Researcher: An arginine on a loop stands out at this site, which otherwise consists of strands and helices. The target is bacterial large ribosomal subunit protein bL17, and the binder is a nanobody, numbered sequentially rather than by an antibody scheme.

The target sequence: MRHRVAGRKFGRSTKERKALFRNLAISLILHERMTTTEAKAKTVRPIVEKYVTMAREDTEHRRRLLMARLGDERAVAKLFEVLGPRFEGQAGGYTRIYKLGPRRGDGAPMAVIEFVA

The starting nanobody: QVQLVESGGGLVQPGGSLRLSCAASGFTSDDAIDNWVRQPPGKGLEWVSGIHTKDGETTYADSVEGRFTIIRDNDKKMVYLQMTSLKTEDTAVYYCARYPDPDSGISPFHEGQGTQVTVSS

Predicted structure:
């Protein structure tokens, strides 16, 4: 009889979660509007809003920091060249979430997240 | 080019009925959710109803269940919202919208320009 030891790779789900929300953040920054589950929208919103706040002041240090976070040159450029300037003088409130109905299959509540103005 | 065009809005008295239409074109997939969403004056977007384009399964917001019916005509690529027992609270710009199921964290949300529904005495 084979004994199976239950193992958890600590950090694996954390690494997968970080990659998921990094990709969601890139998508929202590039497209400014996306549909996803309500849970994912609510989780990515504070992440992206922090990045916009950081991008309101364009410095080489902040560009390197956001490049390390996102790993996408297009998203970082858009943050500093478009989104940061758009929200100059505004502290937060850069995005909004609209609830949608359940999706097919598991019935997960869906939402739209978008940048305001 | 994808396009959604709403029509059929107007002025109607409380208790009245109205049927909204949405013509969809330019989409490459029929595995999606067609939706009606609305924006009441001075408020944000509020979901009203959805229909799965493949199997026709429908869903409704609590505020409209029993009064509104979402209908899809696959042959004509049309989505309708049959509204009855209209209330002043139903006054809004109504948008039809479509999104495919997001499996990778991105799903475009397409919407039309909207049609105004005003429920007033």
């Amino acid at each position: 009889m084979r004994h199976r030891v239950a193992g958890r790779k600590f950090g694996r789900s954390t690494k997968e979660r970080k990659a998921l929300f990094r990709n969601l953040a890139i998508s929202l920054i590039l497209h400014e509007r996306m549909t996803t589950t309500e849970a994912k929208a609510k989780t990515v919103r504070p992440i992206v809003e922090k990045y916009v706040t950081m991008a309101r002041e364009d410095t080489e240090h902040r560009r390197r920091l956001l490049m390390a976070r996102l790993g996408d040159e297009r998203a970082v450029a858009k943050l500093f060249e478009v989104l940061g300037p758009r929200f100059e003088g505004q502290a937060g409130g850069y995005t909004r979430i609209y609830k949608l109905g359940p999706r097919r299959g598991d019935g997960a509540p869906m939402a739209v997240i978008e940048f305001v103005a | 080019q994808v396009q959604l065009v709403e029509s059929g809005g107007g002025l109607v008295q409380p208790g009245g009925s109205l049927r909204l239409s949405c013509a969809a074109s330019g989409f490459t997939s029929d595995d999606a959710i067609d939706n009606w969403v609305r924006q009441p004056p001075g408020k944000g977007l509020e979901w009203v109803s959805g229909i799965h384009t493949k199997d026709g399964e429908t869903t409704y917001a609590d505020s409209v269940e029993g009064r509104f019916t979402i209908i899809r005509d696959n042959d004509k690529k049309m989505v309708y919202l049959q509204m009855t027992s209209l209330k002043t609270e139903d006054t809004a710009v109504y948008y039809c919208a479509r999104y495919p199921d997001p499996d990778s964290g991105i799903s475009p949300f397409h919407e039309g320009q909207g049609t105004q529904v005003t429920v007033s005495s």

Modeller: Every structure here is computed, and every effect on binding reflects a prediction model's assessment of the interface, not a measurement.

Researcher: Binder Lys54 grazes that loop arginine, target Arg104. What does Lys54→Glu do?

Modeller: The modelled interface deteriorates sharply, with no reliable pose. An acid near arginine looks attractive, and the contacts don't explain the loss.

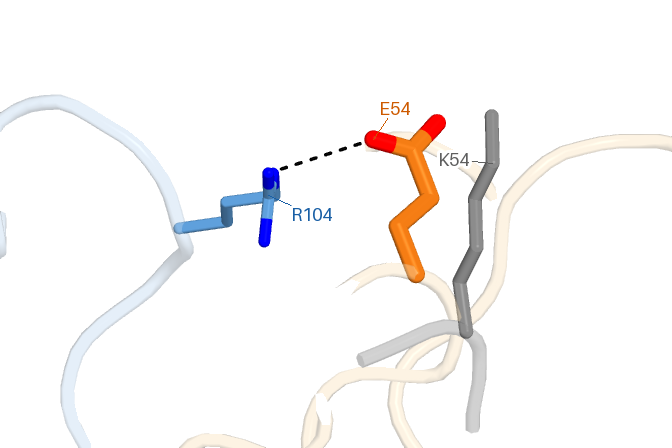
Lys54→Glu beside target Arg104, with the old side chain gray, the new one orange and target residues blue. Throughout, dashed lines are the polar contacts of just the one model drawn; the discussion ignores those that don't recur across predictions.

Researcher: And Lys54→Glu/Ser104→Asp, where the binder's serine has no stable contact?

Modeller: That candidate comes out behind in the prediction, again without a dependable pose. The drop is smaller, so Asp104 may partly offset Glu54.

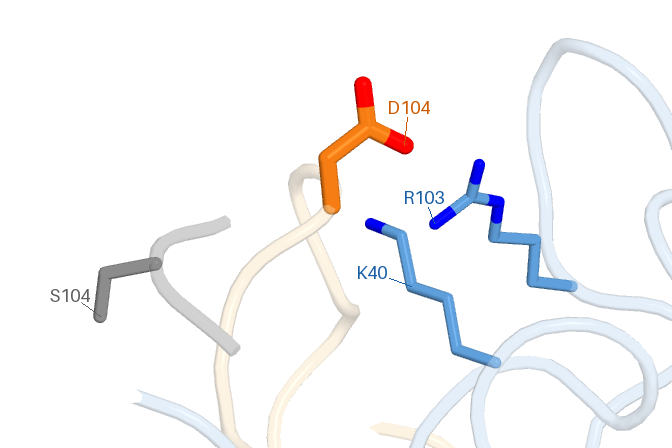
Ser104→Asp, laid onto the earlier pose, with target Lys40 and Arg103.

Researcher: Binder His52 rests against target Arg104. What about His52→Asn?

Modeller: Predicted affinity decreases greatly, and the binder's placement is uncertain. Arginine's flat charged group may need a ring to lie against.

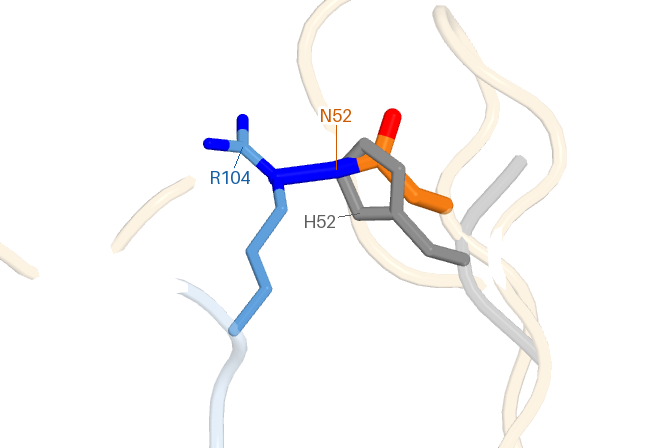
His52→Asn with target Arg104.

Researcher: Binder Phe109 nestles against target Arg33, Leu100 and Val112. How does Phe109→Tyr fare?

Modeller: It is predicted to diminish binding, so the starting design remains the incumbent. No trustworthy pose emerges, but the hydroxyl may suit this largely greasy patch poorly.

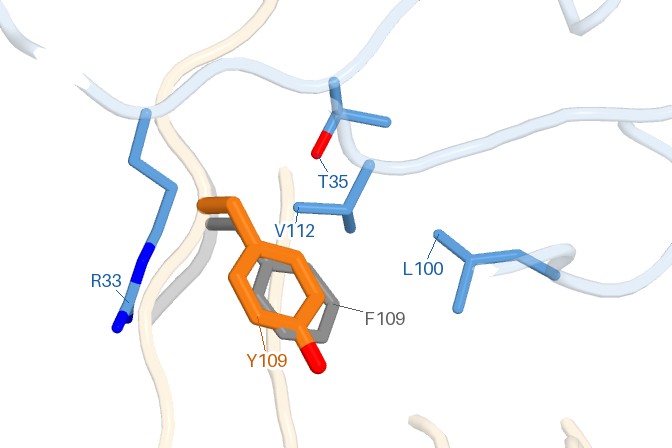
Phe109→Tyr with target Arg33, Thr35, Leu100 and Val112.

Researcher: Take Asp31→Asn/His52→Tyr/Pro102→Thr/Ser104→Asp. Binder Asp31 forms a salt bridge with target Arg104, His52 leans on that arginine, Pro102 meets target Met110, and Ser104 has no regular partner.

Modeller: The modelled interface improves, making this the incumbent. Tyr52 lies against target Arg104, Asn31 and Thr102 make no lasting contact, and Asp104 brushes target Leu20 and Lys40. Binder Glu57 gains a salt bridge to Arg104, and Ile106 reaches target Asn23. A larger ring against arginine may help, but no single replacement can take the credit.

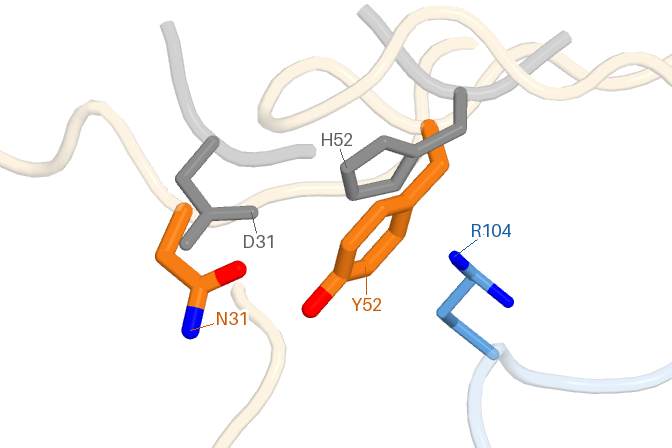
His52→Tyr and Asp31→Asn with target Arg104.

Researcher: What of Glu57→Asp/Thr59→Trp/Ser107→Thr/Phe109→Gln? Binder Glu57 pairs with target Arg104, Thr59 skims target Pro102, Ser107 hydrogen-bonds backbone to backbone with target Thr35, and Phe109 covers its greasy patch.

Modeller: Together they are predicted to be damaging. The pose shifts. Asp57 keeps the salt bridge, Trp59 meets target Pro102, and Gln109 bonds to Thr35, but Thr107 loses the backbone pairing. Giving up that pairing and the aromatic packing probably outweighs the gains.

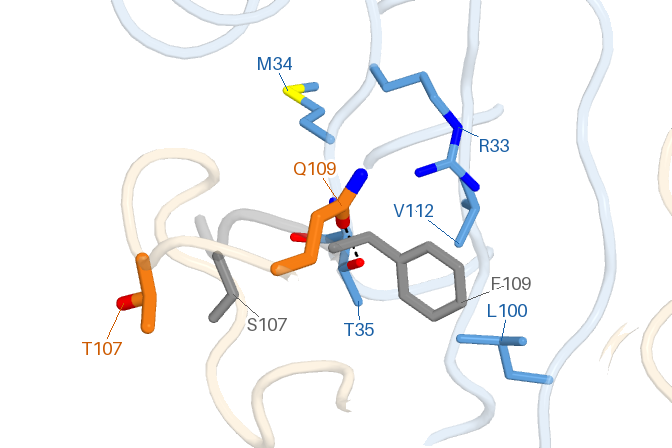
Phe109→Gln and Ser107→Thr with target Arg33, Met34, Thr35, Leu100 and Val112.

Researcher: Binder Ile106 touches target Asn23 and Leu24. What happens with Ile106→Tyr?

Modeller: Predicted affinity increases, and the replacement is carried forward. Tyr106 lies against target Ser27, His31 and Met34. Its long, polar-tipped ring plausibly suits this mixed surface where helix meets strand.

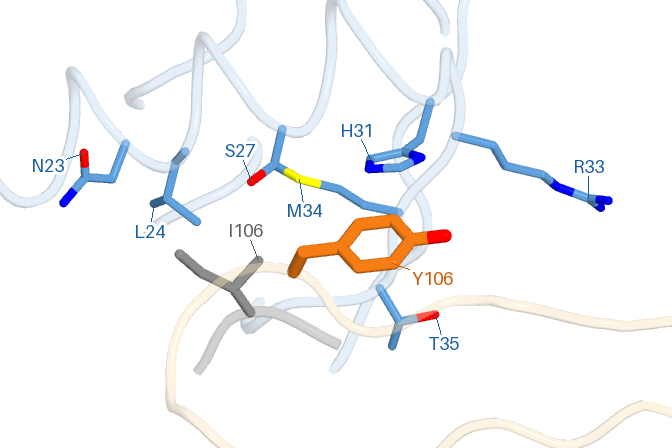
Ile106→Tyr with target Asn23, Leu24, Ser27, His31 and Met34.

Researcher: Consider Tyr106→Asp/Ser107→Arg/Pro108→Val/Phe109→Val. That covers both of those packed binder rings, the serine paired with target Thr35, and a proline just reaching Thr35.

Modeller: This candidate falls far behind in the prediction. Asp106 hydrogen-bonds to target Ser27 and Arg107 keeps the backbone pairing, while Val109 contacts target Arg33, Thr35 and Val112 but misses Leu100. Losing both rings is a likely cause, though the effects can't be separated.

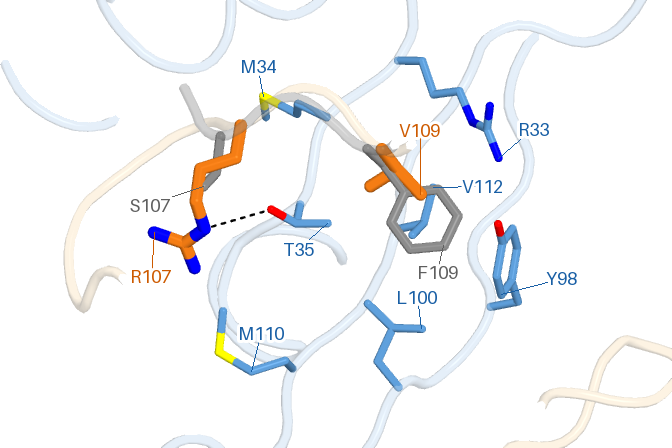
Phe109→Val and Ser107→Arg with target Arg33, Thr35, Leu100 and Val112.

Researcher: And Asp103→Gln/Gly105→Trp? Binder Asp103 lightly contacts target Lys40 and Arg103, as Gly105 does target Leu24 and Thr35.

Modeller: The modelled interface deteriorates. Gln103 finds no consistent partner, while Trp105 presses on target Leu20 and Lys40. Binder Tyr106 loses target His31, and Ser107 its packing against Thr35, suggesting that the added bulk displaces its neighbours.

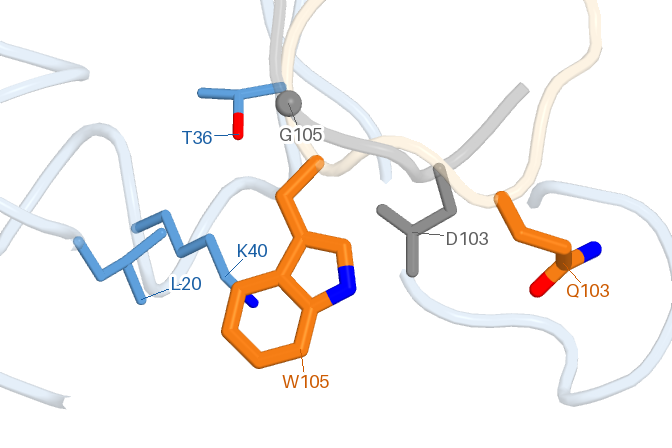
Gly105→Trp and Asp103→Gln with target Leu20, Thr36 and Lys40, the old binder laid onto the new pose.

Researcher: The incumbent's Tyr106 spans target Ser27, His31 and Met34. What does Tyr106→Phe do?

Modeller: Predicted affinity decreases. Phe106 trades His31 for target Leu24, and binder Ser107 packs less against Thr35. The hydroxyl may help position the ring.

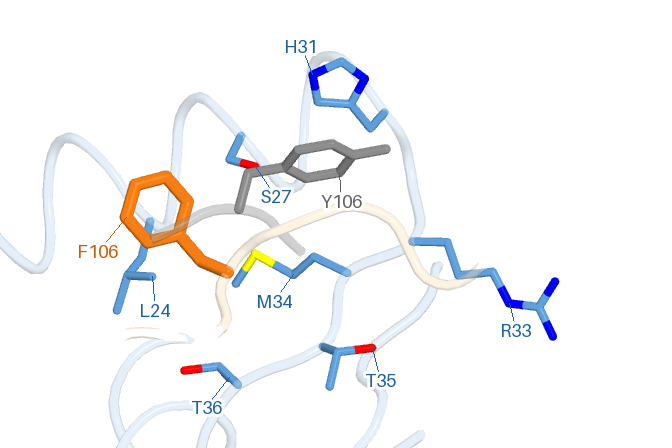
Tyr106→Phe with target Leu24, Ser27, His31 and Met34.

Researcher: Binder Asp55 lies against target Arg104 in a salt bridge. How about Asp55→Glu?

Modeller: It is predicted to be tolerated, with no real change, so the incumbent stays. Glu55 keeps the bridge, suggesting either acid can serve.

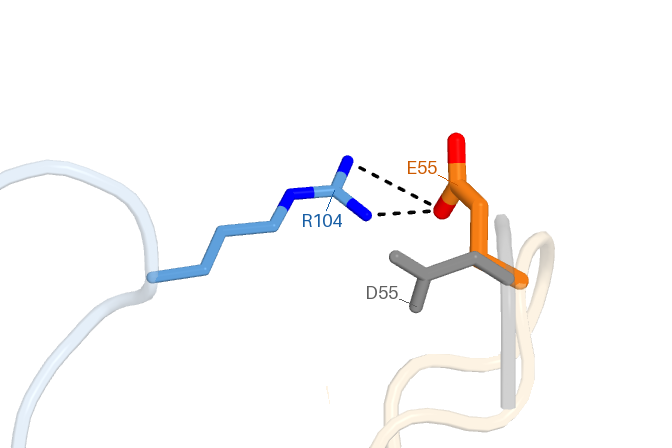
Asp55→Glu with target Arg104.

Researcher: What if Tyr106→Thr replaces the ring on target Ser27, His31 and Met34?

Modeller: That is predicted to diminish binding. Thr106 touches only target Leu24 and is probably too short to span the tyrosine's patch.

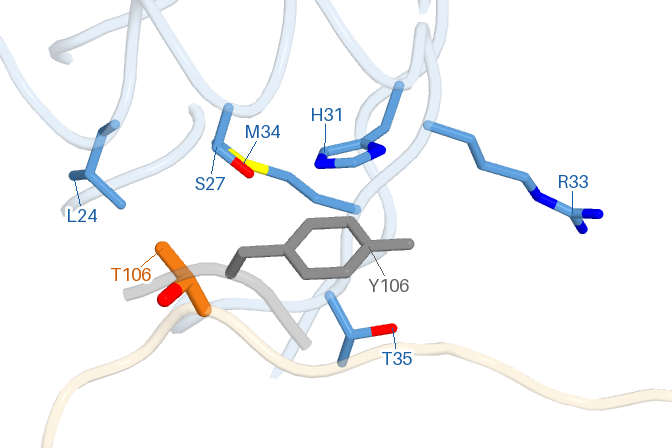
Tyr106→Thr with target Leu24, Ser27, His31 and Met34.

Researcher: Binder Asp103 sits at the fringe of target Lys40 and Arg103. What follows from Asp103→Arg?

Modeller: It is predicted to boost binding and joins the incumbent. Binder Arg103 lies against target Arg103 and hydrogen-bonds to the backbone of target Arg104. That packing and bond apparently outweigh the repulsion between like charges.

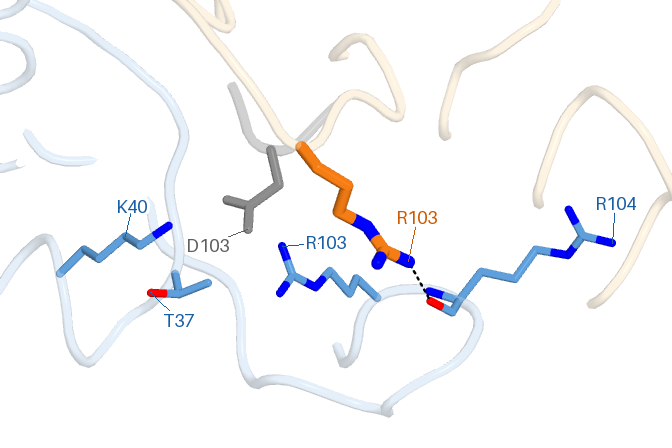
Asp103→Arg with target Thr37, Lys40, Arg103 and Arg104.

Researcher: Here binder Tyr106 still covers target Ser27, His31 and Met34. What about Tyr106→Ile?

Modeller: The reversion comes out behind in the prediction. Ile106 retains only Ser27, presumably lacking the ring's reach.

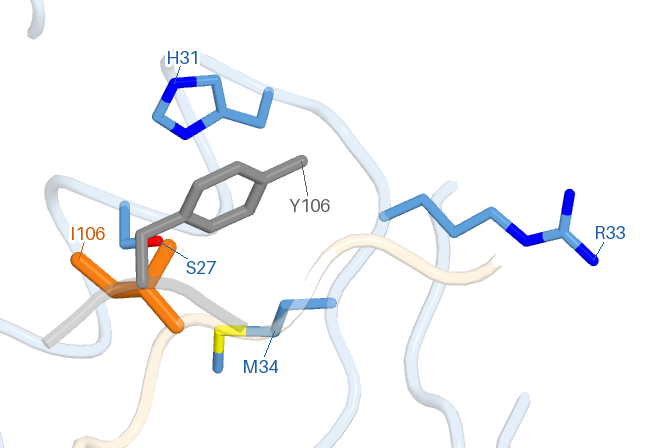
Tyr106→Ile with target Ser27, His31, Arg33 and Met34.

Researcher: And Tyr106→Ile/Phe109→Trp, which also changes the ring on target Arg33, Leu100 and Val112?

Modeller: The pair is predicted to be damaging. Trp109 keeps those partners, while Ile106 meets target Leu24 and Met34, and binder Arg103 leaves target Arg103. Losing tyrosine may be explanation enough, since Ile106 alone also trails.

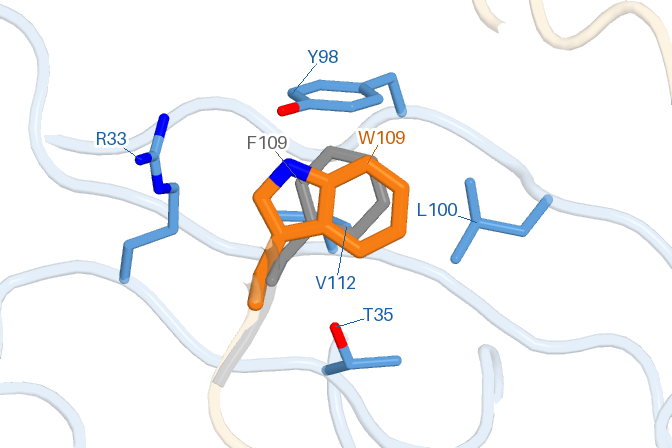
Phe109→Trp with target Arg33, Thr35, Tyr98, Leu100 and Val112.

Researcher: With binder Arg103 present, how does Tyr106→Thr fare at the target's Ser27, His31 and Met34 patch?

Modeller: The modelled interface deteriorates severely. Thr106 makes a backbone bond with target Thr35, but the ring's contacts vanish, and binder Arg103 and Ser107 both lose packing. Tyrosine may brace the whole loop.

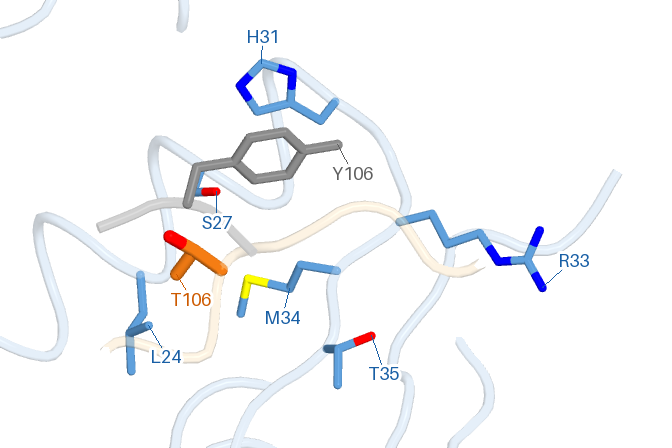
Tyr106→Thr with target Ser27, His31, Met34 and Thr35.

Researcher: What about Ile33→Thr/Phe109→Trp? Binder Ile33 has no persistent target contact, and Phe109 sits on target Arg33, Leu100 and Val112.

Modeller: This combination is predicted to be advantageous and is kept. Trp109 holds the same partners and adds a backbone hydrogen bond with Arg33, though binder Glu111 packs less there. Thr33 still has no partner. The broader ring may fit better, but an indirect contribution from Thr33 can't be excluded.

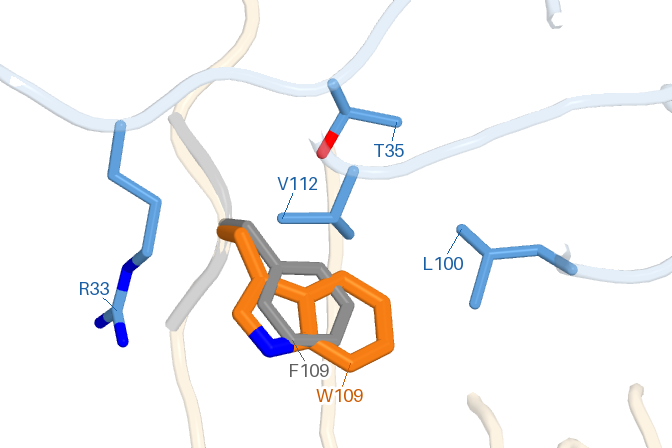
Phe109→Trp with target Arg33, Thr35, Leu100 and Val112.

Researcher: Which design is best overall?

Modeller: The one carrying Asp31→Asn/Ile33→Thr/His52→Tyr/Pro102→Thr/Asp103→Arg/Ser104→Asp/Ile106→Tyr/Phe109→Trp, which comes out far ahead of the start in the prediction, with a confidently modelled interface.

Its sequence: QVQLVESGGGLVQPGGSLRLSCAASGFTSDNATDNWVRQPPGKGLEWVSGIYTKDGETTYADSVEGRFTIIRDNDKKMVYLQMTSLKTEDTAVYYCARYPDTRDGYSPWHEGQGTQVTVSS

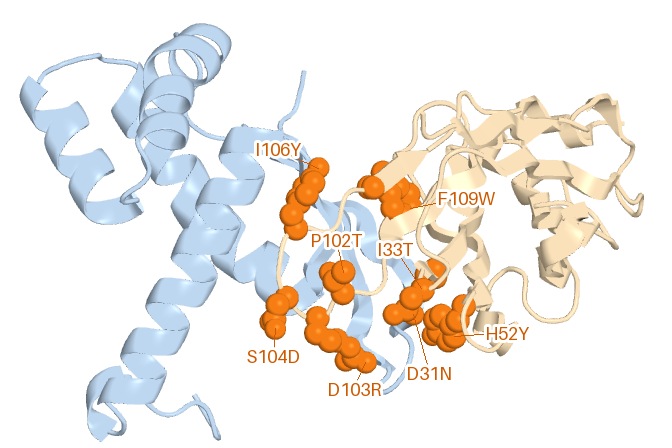
The final complex, target pale blue and binder pale orange, with side chains that differ from the start as orange spheres.

Researcher: So what does this target want from a binder?

Modeller: The predictions favor aromatic rings flanking the backbone pairing of binder Ser107 with target Thr35. That means tyrosine at 106 against target His31 and Met34, and tryptophan or phenylalanine at 109 against target Arg33, Leu100 and Val112. Around target Arg104, they favor a ring at binder position 52, lysine at 54, an acid at 55 and arginine at 103. Binder Leu45, Trp47 and Tyr99, never varied, add packing on the target's strands, while Glu111 forms a salt bridge with Arg33.

They disfavor smaller side chains or phenylalanine at binder position 106, tyrosine at 109, asparagine at 52 and possibly bulk at 105. They also argue against choosing by charge alone: despite the target's arginines, basic residues beat the acids tried at binder positions 54 and 103.